# Covering a Greasy Groove Edged with Charge

How does a small protein hold on to a surface that is oily in the middle and charged around the rim? The site here is built mostly from helices. Phenylalanine, leucine, isoleucine and valine side chains offer a hydrophobic surface, while arginines, lysines and glutamates stand close by. A binder has to cover the first group without leaving the second poorly matched.

The target is an RNA polymerase sigma-70 factor of the ECF subfamily, from Reichenbachiella; the chain shown may be one domain of it. Sigma factors guide RNA polymerase to promoters.

Target sequence: MSHTLDQNHLDQNFKVLYFEYYATAQRTAMYVLKQADAAEDVAQNVFLKLWDKRDQLDQLNNPKAYIIQMARNGALDVIKKVAHLSEEHIPLVFEEEFADESVENEEMRQAIEKAVAELSPKCRLVFSLSRFEGLSNSEIAEHLDVSIRTVETQISNALKSFRTDLRHYFVEFLGWVIFVASQSIS

The binder is a 93-residue minibinder. Its first two helices and the loop joining them make the modelled contacts.

Starting design: SRRLVRILRKILIYARIVLEEEDLTDEELLEIIKKIIEALKALKKLMPESASYFEVFKEGIKELEELYNAGNTNKEDYVKTIDIMLKAVEKEL

Computed backbone of the complex, before any changes:
């Protein structure tokens, strides 16, 4: 009786984390690896490790941060083991944010995705967490267990990697927004 | 609507990216800020006044305009205001 009830409770705790955070682990690995199959393998391994520790899951103060750290470390380990990873052109920007956009925004999306894809893996992860997951610099520092100065440096490095191309496309996007808004009013 | 909130978020995120570029000249900064203000003001007319972010955007746009009209070239002052508005929009998502 007690053993059976304890086992069901542990399984439900794991299922809650899996449902809530599997996509987070997969996206985190994708920000590092840019390779779908490898990112999926990392996410599966994260949750295999969480399954092994399922009797301790109630003790996690910040499960999201813990899972992001495991996914980052797993993805970085993949990079170390596989010196020659084939890069895939997989969007790093979430399609949900662009799903409602017209064709005129496609050039901006492609420019951003290209610029982000050219960042180093660590820089890309920090930048992607900041801009696409909406984490503050302090949240990123906490989640990745790095200093806030390191986060600021990585964002600055990302910005140095960007060209005036993003500025050009951003100005065009603002023009589109102004035009669309004026049509809705008139 | 959710589409309006997503567009507002996109503007604010990309504004942060562009404004934090290290080799942005003062003239380029002010030109970009002017465009951001124009876009946000146009979208404000579409914002429901009952939305949780409405008052934050009303004050944020006013503050951006005041900084711009003063000729302020300290991009950190603009980014601070943009971050406040971004936080308000992200609560809707």
């Amino acid at each position: 009786m007690s053993h059976t009830l304890d086992q069901n409770h542990l399984d439900q705790n794991f299922k809650v984390l899996y449902f809530e955070y599997y996509a987070t682990a997969q996206r985190t690995a994708m920000y590092v690896l840019k390779q779908a199959d490898a990112a999926e393998d990392v996410a599966q391994n994260v949750f295999l490790k969480l399954w092994d520790k399922r009797d301790q899951l109630d003790q996690l103060n910040n499960p999201k941060a813990y899972i992001i750290q495991m996914a980052r470390n797993g993805a970085l380990d993949v990079i170390k083991k596989v010196a020659h990873l084939s890069e895939e052109h997989i969007p790093l920007v979430f399609e949900e944010e662009f799903a409602d956009e017209s064709v005129e925004n496609e050039e901006m999306r492609q420019a951003i995705e290209k610029a982000v894809a050219e960042l180093s893996p660590k820089c890309r992860l920090v930048f992607s967490l900041s801009r696409f997951e909406g984490l503050s610099n302090s949240e990123i520092a906490e989640h990745l267990d790095v200093s806030i100065r390191t986060v600021e440096t990585q964002i600055s490095n990302a910005l140095k990697s960007f060209r005036t191309d993003l500025r050009h496309y951003f100005v065009e996007f603002l023009g589109w927004v102004i035009f669309v808004a004026s049509q809705s009013i008139s | 609507s959710r589409r309006l909130v997503r567009i507002l978020r996109k503007i604010l995120i990309y504004a942060r990216i562009v404004l934090e570029e290290e080799d942005l000249t003062d003239e380029e900064l002010l030109e970009i800020i002017k465009k951001i203000i124009e876009a946000l003001k146009a979208l404000k007319k579409l914002m429901p006044e009952s939305a949780s972010y409405f008052e934050v955007f009303k004050e944020g746009i006013k503050e951006l305009e005041e900084l711009y009209n003063a000729g302020n070239t300290n991009k950190e002052d603009y980014v601070k205001t943009i971050d406040i508005m971004l936080k308000a929009v992200e609560k809707e998502l």

Every structure and every outcome below is computed; nothing has been measured in the laboratory.

In the starting model, the binder's helix 1 runs past the target's Phe173, Phe170 and Ile112, with Ile17 reaching Phe162. The loop lies near the target's Lys160 and Arg167, and helix 2 lines up with Leu174, Val177, Ile178 and Ala181. Each mutant below is compared with the best design so far.

## The two helices and the loop between them

What happens when the E20A/A42Y/L43V mutant changes both helices at once? On helix 1, Glu20 forms a salt bridge with the target's Arg131 and lies against Leu159. On helix 2, Ala42 only grazes the target's Ile178 and Ala181, while Leu43 covers Val177. The mutant is expected to reduce affinity greatly, so the starting design remains the best so far. The model finds no reliable placement for it, and the three substitutions cannot be told apart. Lost charge pairing, added bulk and a trimmed side chain are all possible causes.

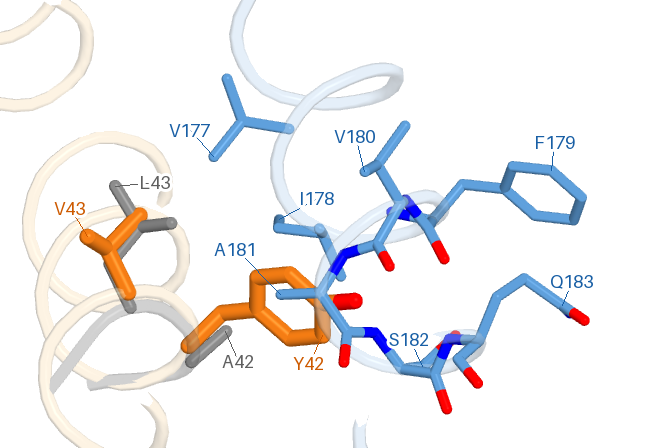
Close-up of A42Y/L43V laid onto the earlier design's pose, with the old side chains gray, the new ones orange and target residues including Val177, Ile178 and Ala181 blue. Only one of the repeated predictions is pictured each time, with dashes for its possible hydrogen bonds; the text goes by what most predictions agree on, which may be fewer bonds.

Can a polar side chain replace Val18 on helix 1? Val18 rests against the target's Phe170 and the side chain of Arg167, and V18Q puts an amide there. This mutant is a poorer predicted binder, and the substitution is dropped. No trustworthy pose emerges, so its new contacts are unknown. A likely reason is that glutamine is less at ease than valine beside a phenylalanine.

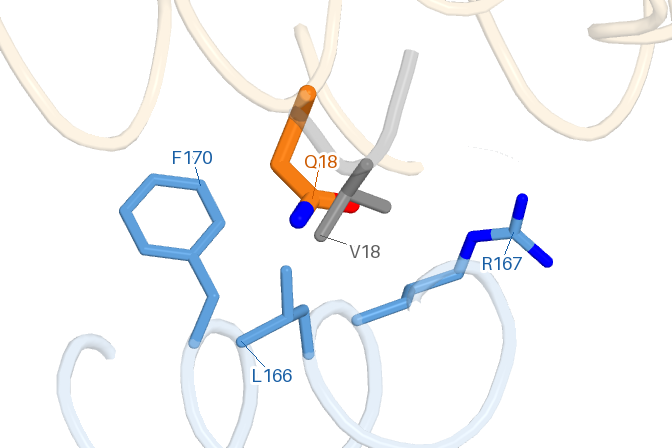
Close-up of V18Q with the target's Leu166, Arg167 and Phe170.

What if the loop trades charge for grease? In L19I/E21M/L24I, Leu19, at the end of helix 1, has no lasting contact with the target. Glu21 makes a salt bridge with the target's Arg167, and Leu24 lies against the same arginine. The mutant is a better predicted binder, and all three substitutions are carried forward. Met21 now covers the target's Phe162, Leu166 and Arg167, and Ile24 keeps its place on Arg167. Added hydrophobic contact from Met21 may help, but the three changes were never separated.

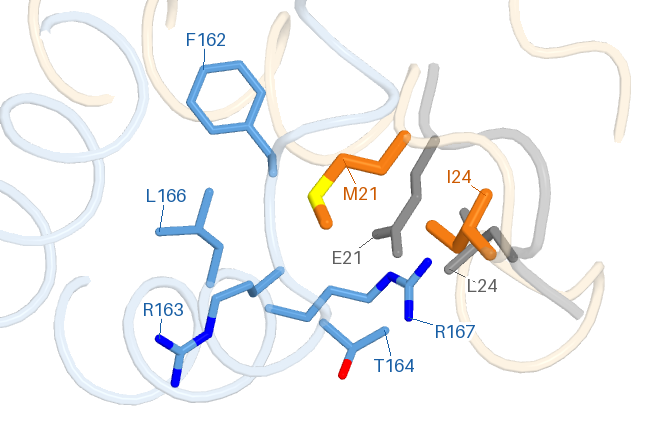
Close-up of E21M/L24I with the target's Phe162, Leu166 and Arg167.

Is there room for a larger side chain at position 39? Ala39, on helix 2, touches the target's Leu174 and Ile178, and A39L keeps the position hydrophobic while adding bulk. The mutant is expected to reduce affinity by a wide margin, so alanine stays. The model no longer yields a dependable pose. Since both residues are hydrophobic, size is the likelier problem.

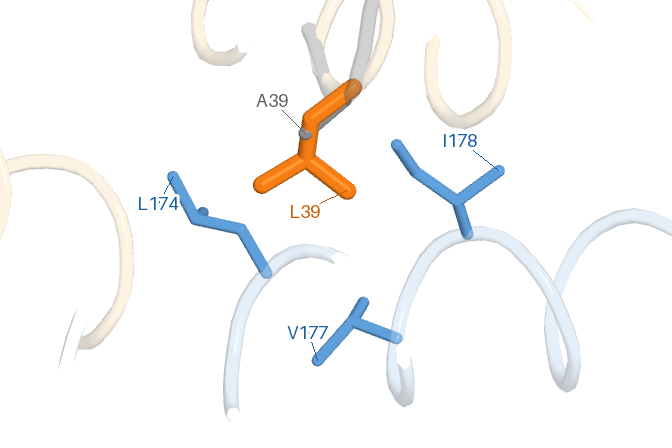
Close-up of A39L with the target's Leu174, Val177 and Ile178.

## Position 17 and the acidic end of the loop

Would a large aromatic ring fill the space around Ile17 better? This helix 1 residue sits among the target's Ile112, Phe127, Arg131 and Phe162, and the substitution is I17W. The result is a poorer predicted binder, and isoleucine is kept. Trp17 still meets Ile112 and Phe127 and adds Phe132 and Leu159, but loses Arg131 and Phe162. Nearby, the binder's Arg9 gives up a hydrogen bond to the backbone of the target's Phe132. The larger ring probably does not fit without disturbing its neighbours.

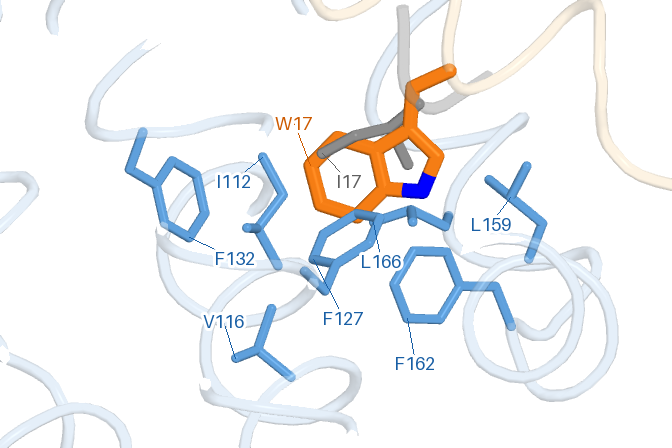
Close-up of I17W with target residues including Ile112, Phe127, Phe132, Leu159 and Phe162.

And if the same position becomes polar? I17Q asks glutamine to take over from isoleucine against the same four target residues. Here the predicted loss of affinity is large, and the best design so far is unchanged. The mutant has no pose worth interpreting. An uncharged but polar side chain is probably a weak substitute in surroundings this hydrophobic.

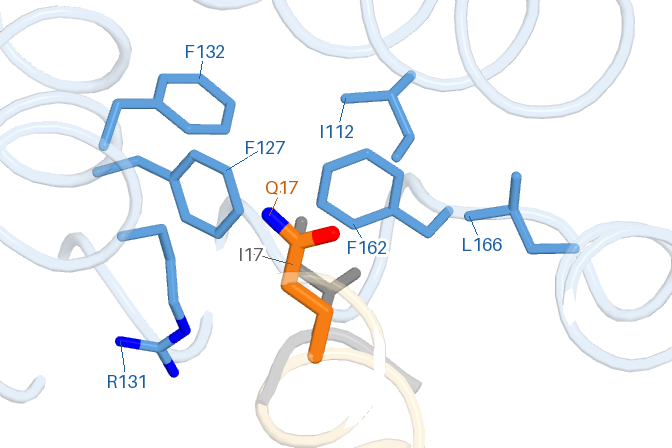
Close-up of I17Q laid onto the earlier design's pose, with target residues including Ile112, Phe127, Arg131 and Phe162.

What does reversing a charge do in the loop? Glu22 lies along the target's Lys160, and E22K sets a lysine there instead. This mutant is a far poorer predicted binder, so the glutamate remains. The model gives no secure placement. Two positive charges facing each other would be expected to repel, which is the simplest explanation.

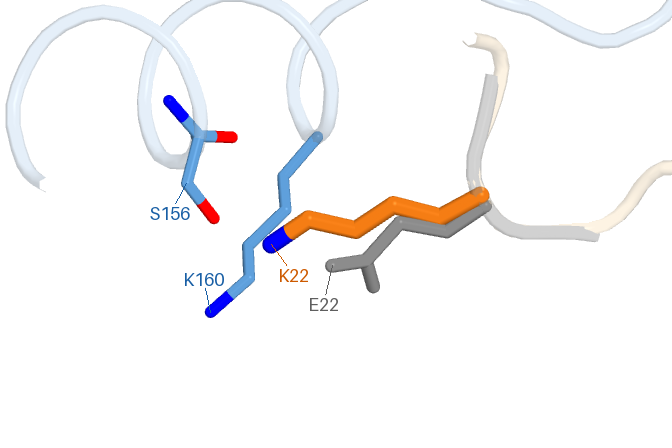
Close-up of E22K laid onto the earlier design's pose, with the target's Ser156 and Lys160.

## From the start of helix 1 to the loop beside Arg167

Does it matter which positive residue sits at position 10? On helix 1, Lys10 makes a salt bridge with the target's Glu104 and lies against Phe173. K10R keeps the charge but changes the side chain. The mutant is expected to enhance affinity, and Arg10 joins the best design so far. It still covers Phe173, yet the salt bridge disappears and the new side chain comes near the like-charged Arg109 of the target. These contacts do not explain the gain.

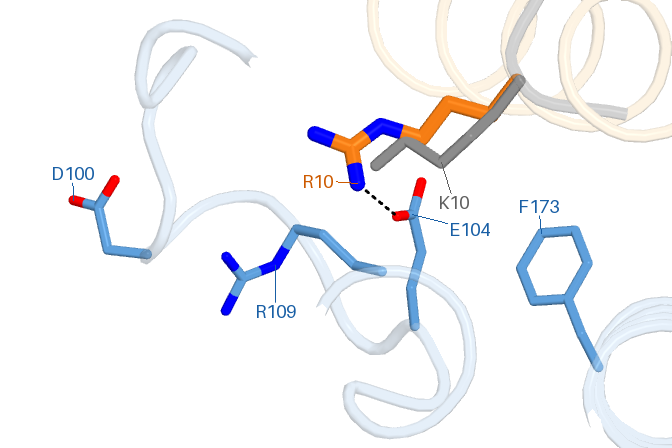
Close-up of K10R with the target's Asp100, Glu104, Arg109 and Phe173.

Can an acidic residue be shortened without cost? Glu28, on helix 2, forms a salt bridge with the target's Arg167, and E28D retains the charge on a shorter side chain. It proves a poorer predicted binder, so Glu28 stays. Asp28 nevertheless keeps the salt bridge and also lies against Arg167. The shorter reach may matter, but the listed contacts do not show how.

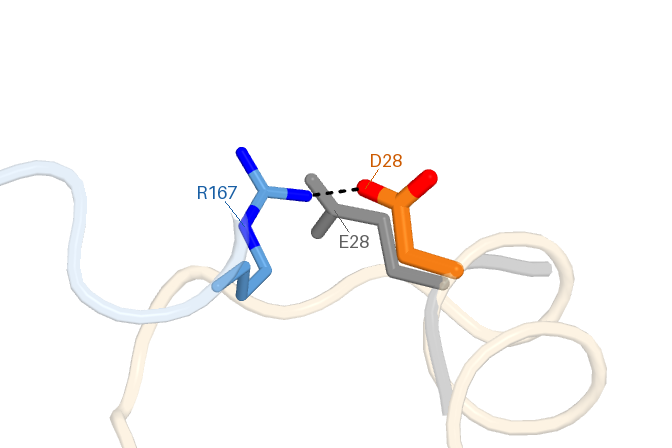
Close-up of E28D with the target's Arg167.

What follows from placing a proline within helix 1? Ile11 covers the target's Phe173, Leu174 and Val177, and I11P replaces it with a residue that often disrupts helices. Predicted affinity stays about the same, and the substitution is not adopted. Pro11 holds on to Phe173 only, while the binder's Ala42 gains contact with the target's Ile178. That gain may offset some of the loss, though the contacts do not settle it.

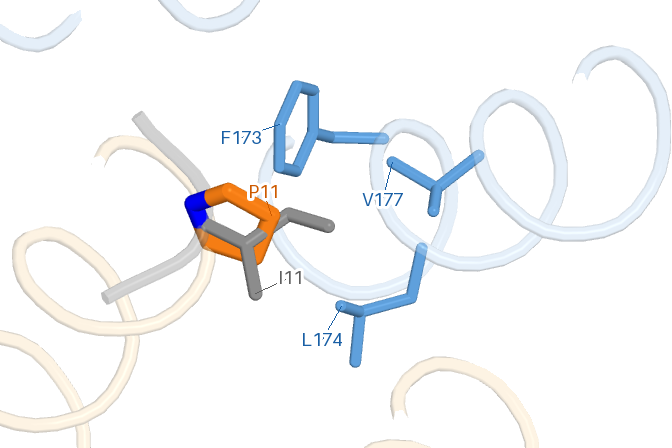
Close-up of I11P with the target's Phe173, Leu174 and Val177.

How much does the charge on Asp23 count for? This loop residue forms a salt bridge with the target's Arg167, and D23N removes the charge with little change in size. The mutant is predicted to bind about as well as the best design so far, which keeps its aspartate. Asn23 merely brushes Arg167. The salt bridge apparently contributes little here, perhaps because Glu28 also pairs with that arginine.

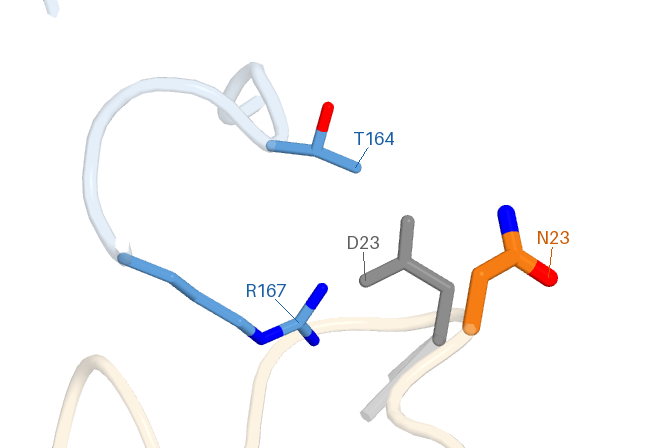
Close-up of D23N with the target's Thr164 and Arg167.

What if Ile11 becomes slightly smaller instead? I11V leaves a hydrophobic side chain facing the target's Phe173, Leu174 and Val177. This mutant is a better predicted binder, and Val11 is carried forward. It touches the same three residues. Elsewhere, the binder's Arg9 gains a salt bridge with the target's Glu97, and the backbones of Met21 and Glu22 gain hydrogen bonds to Arg167; Asp23 and Glu28 lose their salt bridges with that arginine. With losses and gains together, the cause remains unclear.

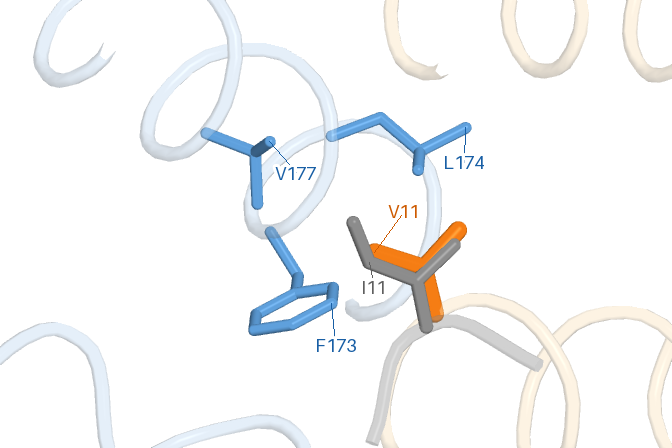
Close-up of I11V with the target's Phe173, Leu174 and Val177.

## Along helix 1, from Arg6 to Ile17

Does Arg6 need its charge? It sits near the start of helix 1 and only skims the target's Glu101; R6M swaps it for an uncharged, hydrophobic side chain. Predicted affinity is essentially unchanged, and Arg6 is retained. Met6 has no lasting contact with the target. Some neighbouring contacts also vanish, including the salt bridge from the binder's Arg9 to the target's Glu97. The lack of change fits a position that does little at the interface.

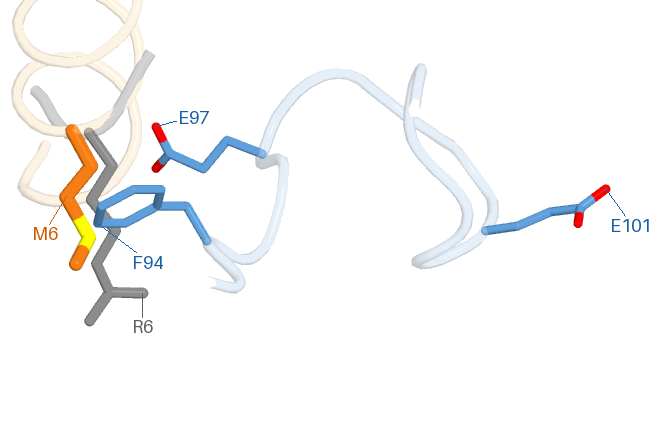
Close-up of R6M with the target's Phe94, Glu97 and Glu101.

How does helix 1 respond to three changes together? In R9N/Y14E/I17W, Arg9 pairs with the target's Glu97 and hydrogen-bonds to the backbone of Phe132. Tyr14 covers Met108, Ile112, Phe170 and Phe173, and Ile17 occupies its usual surroundings. The mutant is expected to reduce affinity severely, and none of the three is kept. The binder shifts on the target. Asn9 scarcely reaches Gly134; Glu14 gains a salt bridge with Arg131 but loses Met108 and Ile112; Trp17 meets Phe127, Ser130 and Leu159. The new charge pair evidently does not make up for the combined losses, whose shares cannot be separated.

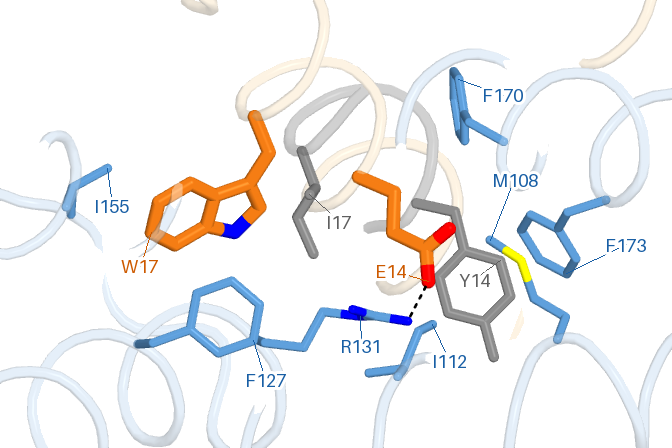
Close-up of Y14E/I17W with target residues including Met108, Ile112, Phe127, Arg131 and Phe170.

Is any similar-sized hydrophobic residue good enough at position 17? I17L moves a branch of the side chain while facing the target's Ile112, Phe127, Arg131 and Phe162. It is a poorer predicted binder, so Ile17 remains. Leu17 keeps the first three contacts but not Phe162, and the binder's Met21 loses Phe162 as well. Side-chain shape, not just greasiness, seems to matter.

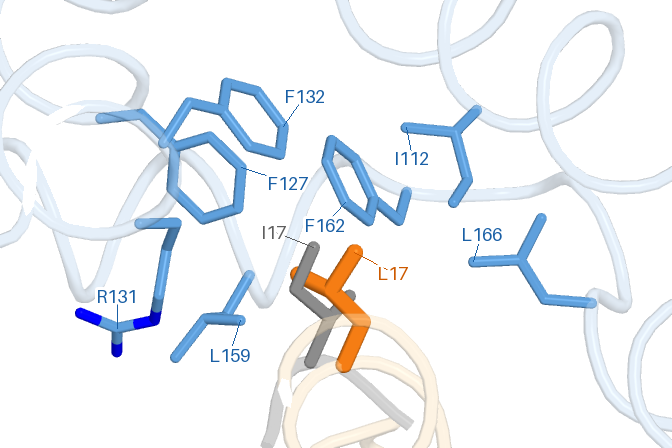
Close-up of I17L with target residues including Ile112, Phe127, Arg131 and Phe162.

Could an acid at position 13 make use of a nearby arginine? Ile13, on helix 1, lies against the target's Phe132, and I13D puts a negative charge there. The mutant is expected to reduce affinity and is set aside. Asp13 hardly meets the target's Arg131, and the binder's Arg9 loses its salt bridge with Glu97. Giving up a hydrophobic partner for Phe132 is a plausible cost.

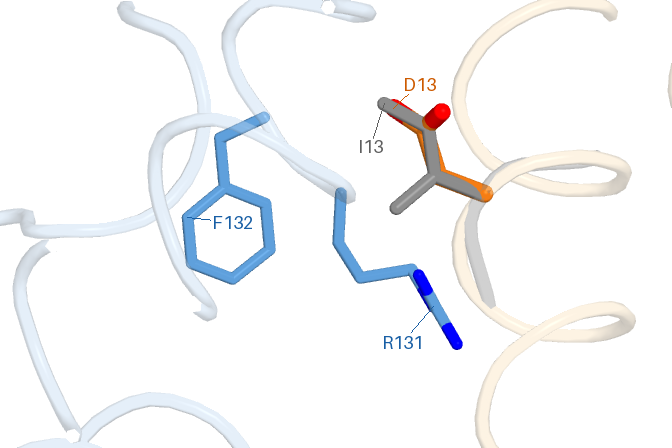
Close-up of I13D with the target's Arg131 and Phe132.

## Both helices, and the small residues of helix 1

What becomes of the interface under R3Y/E20V/I32L? Arg3, at the start of helix 1, pairs with the target's Glu104. Glu20, further along, pairs with Arg131 and touches Leu159. Ile32, on helix 2, rests on Arg167 and Phe170. This is a far poorer predicted binder, and the best design so far stands. No convincing pose is available. Two charged partners are removed and one hydrophobic side chain is reshaped, but no single change can be blamed.

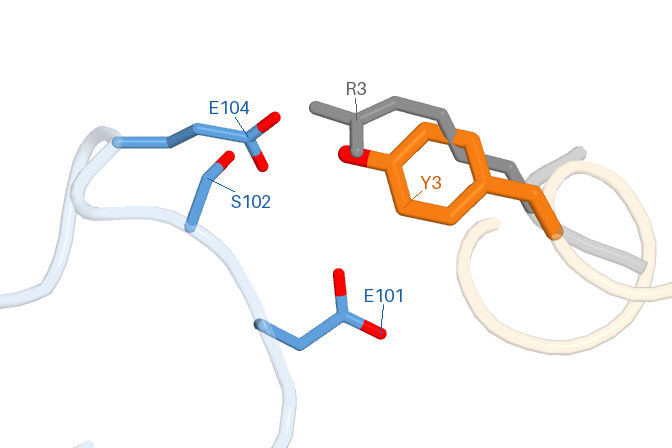
Close-up of R3Y laid onto the earlier design's pose, with the target's Glu101, Ser102 and Glu104.

And how does helix 1 take V5P/R10K/A15G? Val5 has no steady contact with the target, Arg10 covers Phe98 and Phe173, and Ala15 sits against Phe170. The mutant is predicted to bind about equally well, so its substitutions are not carried forward. Lys10 now lies near Glu101, Glu104 and Phe173, while Gly15 barely meets Phe170. The binder's Asp23 and Glu28 regain salt bridges with Arg167, but Met21 and Glu22 lose their backbone hydrogen bonds to it. These mixed changes may balance out, though they do not reveal what each substitution does.

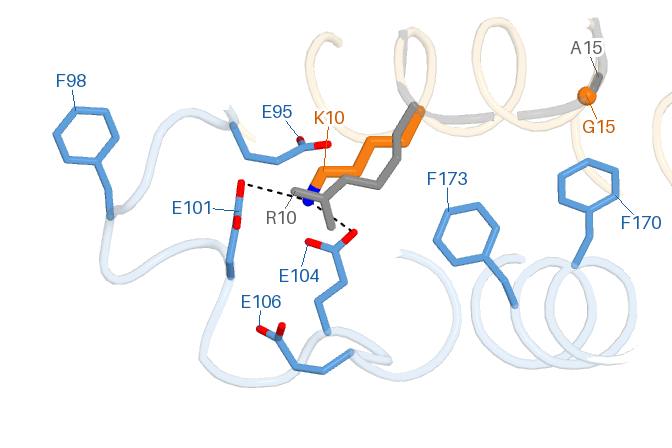
Close-up of R10K/A15G with target residues including Phe98, Glu101, Glu104, Phe170 and Phe173.

The best design overall is therefore the starting design with K10R/I11V/L19I/E21M/L24I, and it is a far better predicted binder than the start.

Final design: SRRLVRILRRVLIYARIVIEMEDITDEELLEIIKKIIEALKALKKLMPESASYFEVFKEGIKELEELYNAGNTNKEDYVKTIDIMLKAVEKEL

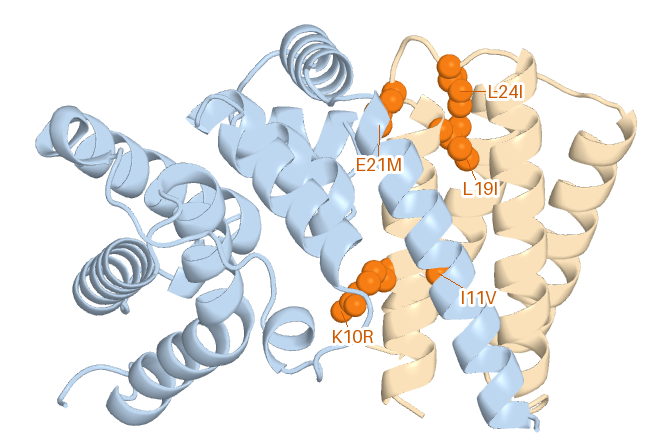
The whole final complex, with the target pale blue, the binder pale orange and the side chains that differ from the start shown as orange spheres.

## What this target wants from a binder

The predictions favor a hydrophobic stripe along helix 1. Position 17 is the most thoroughly tested: isoleucine is preferred to leucine, glutamine and tryptophan, and wherever a replacement's pose can be read, contact with the target's Phe162 is lost. Position 18 favors valine over glutamine beside Phe170, and position 13 favors isoleucine over aspartate beside Phe132. Position 11 is more forgiving: valine is preferred to isoleucine, and proline fares about as well as isoleucine.

On helix 2, the predictions favor a small residue at position 39, where leucine appears too large. In the loop, they favor an acid at position 22, facing the target's Lys160, and disfavor a lysine there. Glutamate is preferred to aspartate at position 28, near Arg167, but the charge at position 23 seems dispensable. Methionine at 21 with isoleucine at 19 and 24 is favored as a set, with no individual credit established.

Other lessons are less certain. Arginine is favored over lysine at position 10 when changed alone, yet reverting it alongside two other substitutions makes no clear difference. Arg6 can become methionine without a predicted penalty. Arg3, Arg9, Tyr14, Glu20, Ile32 and Leu43 all make modelled contacts, but they were altered only in combinations that did badly, so their separate importance remains open.

For a new binder, then, the predictions favor well-shaped hydrophobic side chains against the target's phenylalanines and negative charge beside Lys160. They advise against polar or acidic replacements within the greasy stripe, extra bulk where the helices lie close, and the assumption that every salt bridge pays for itself.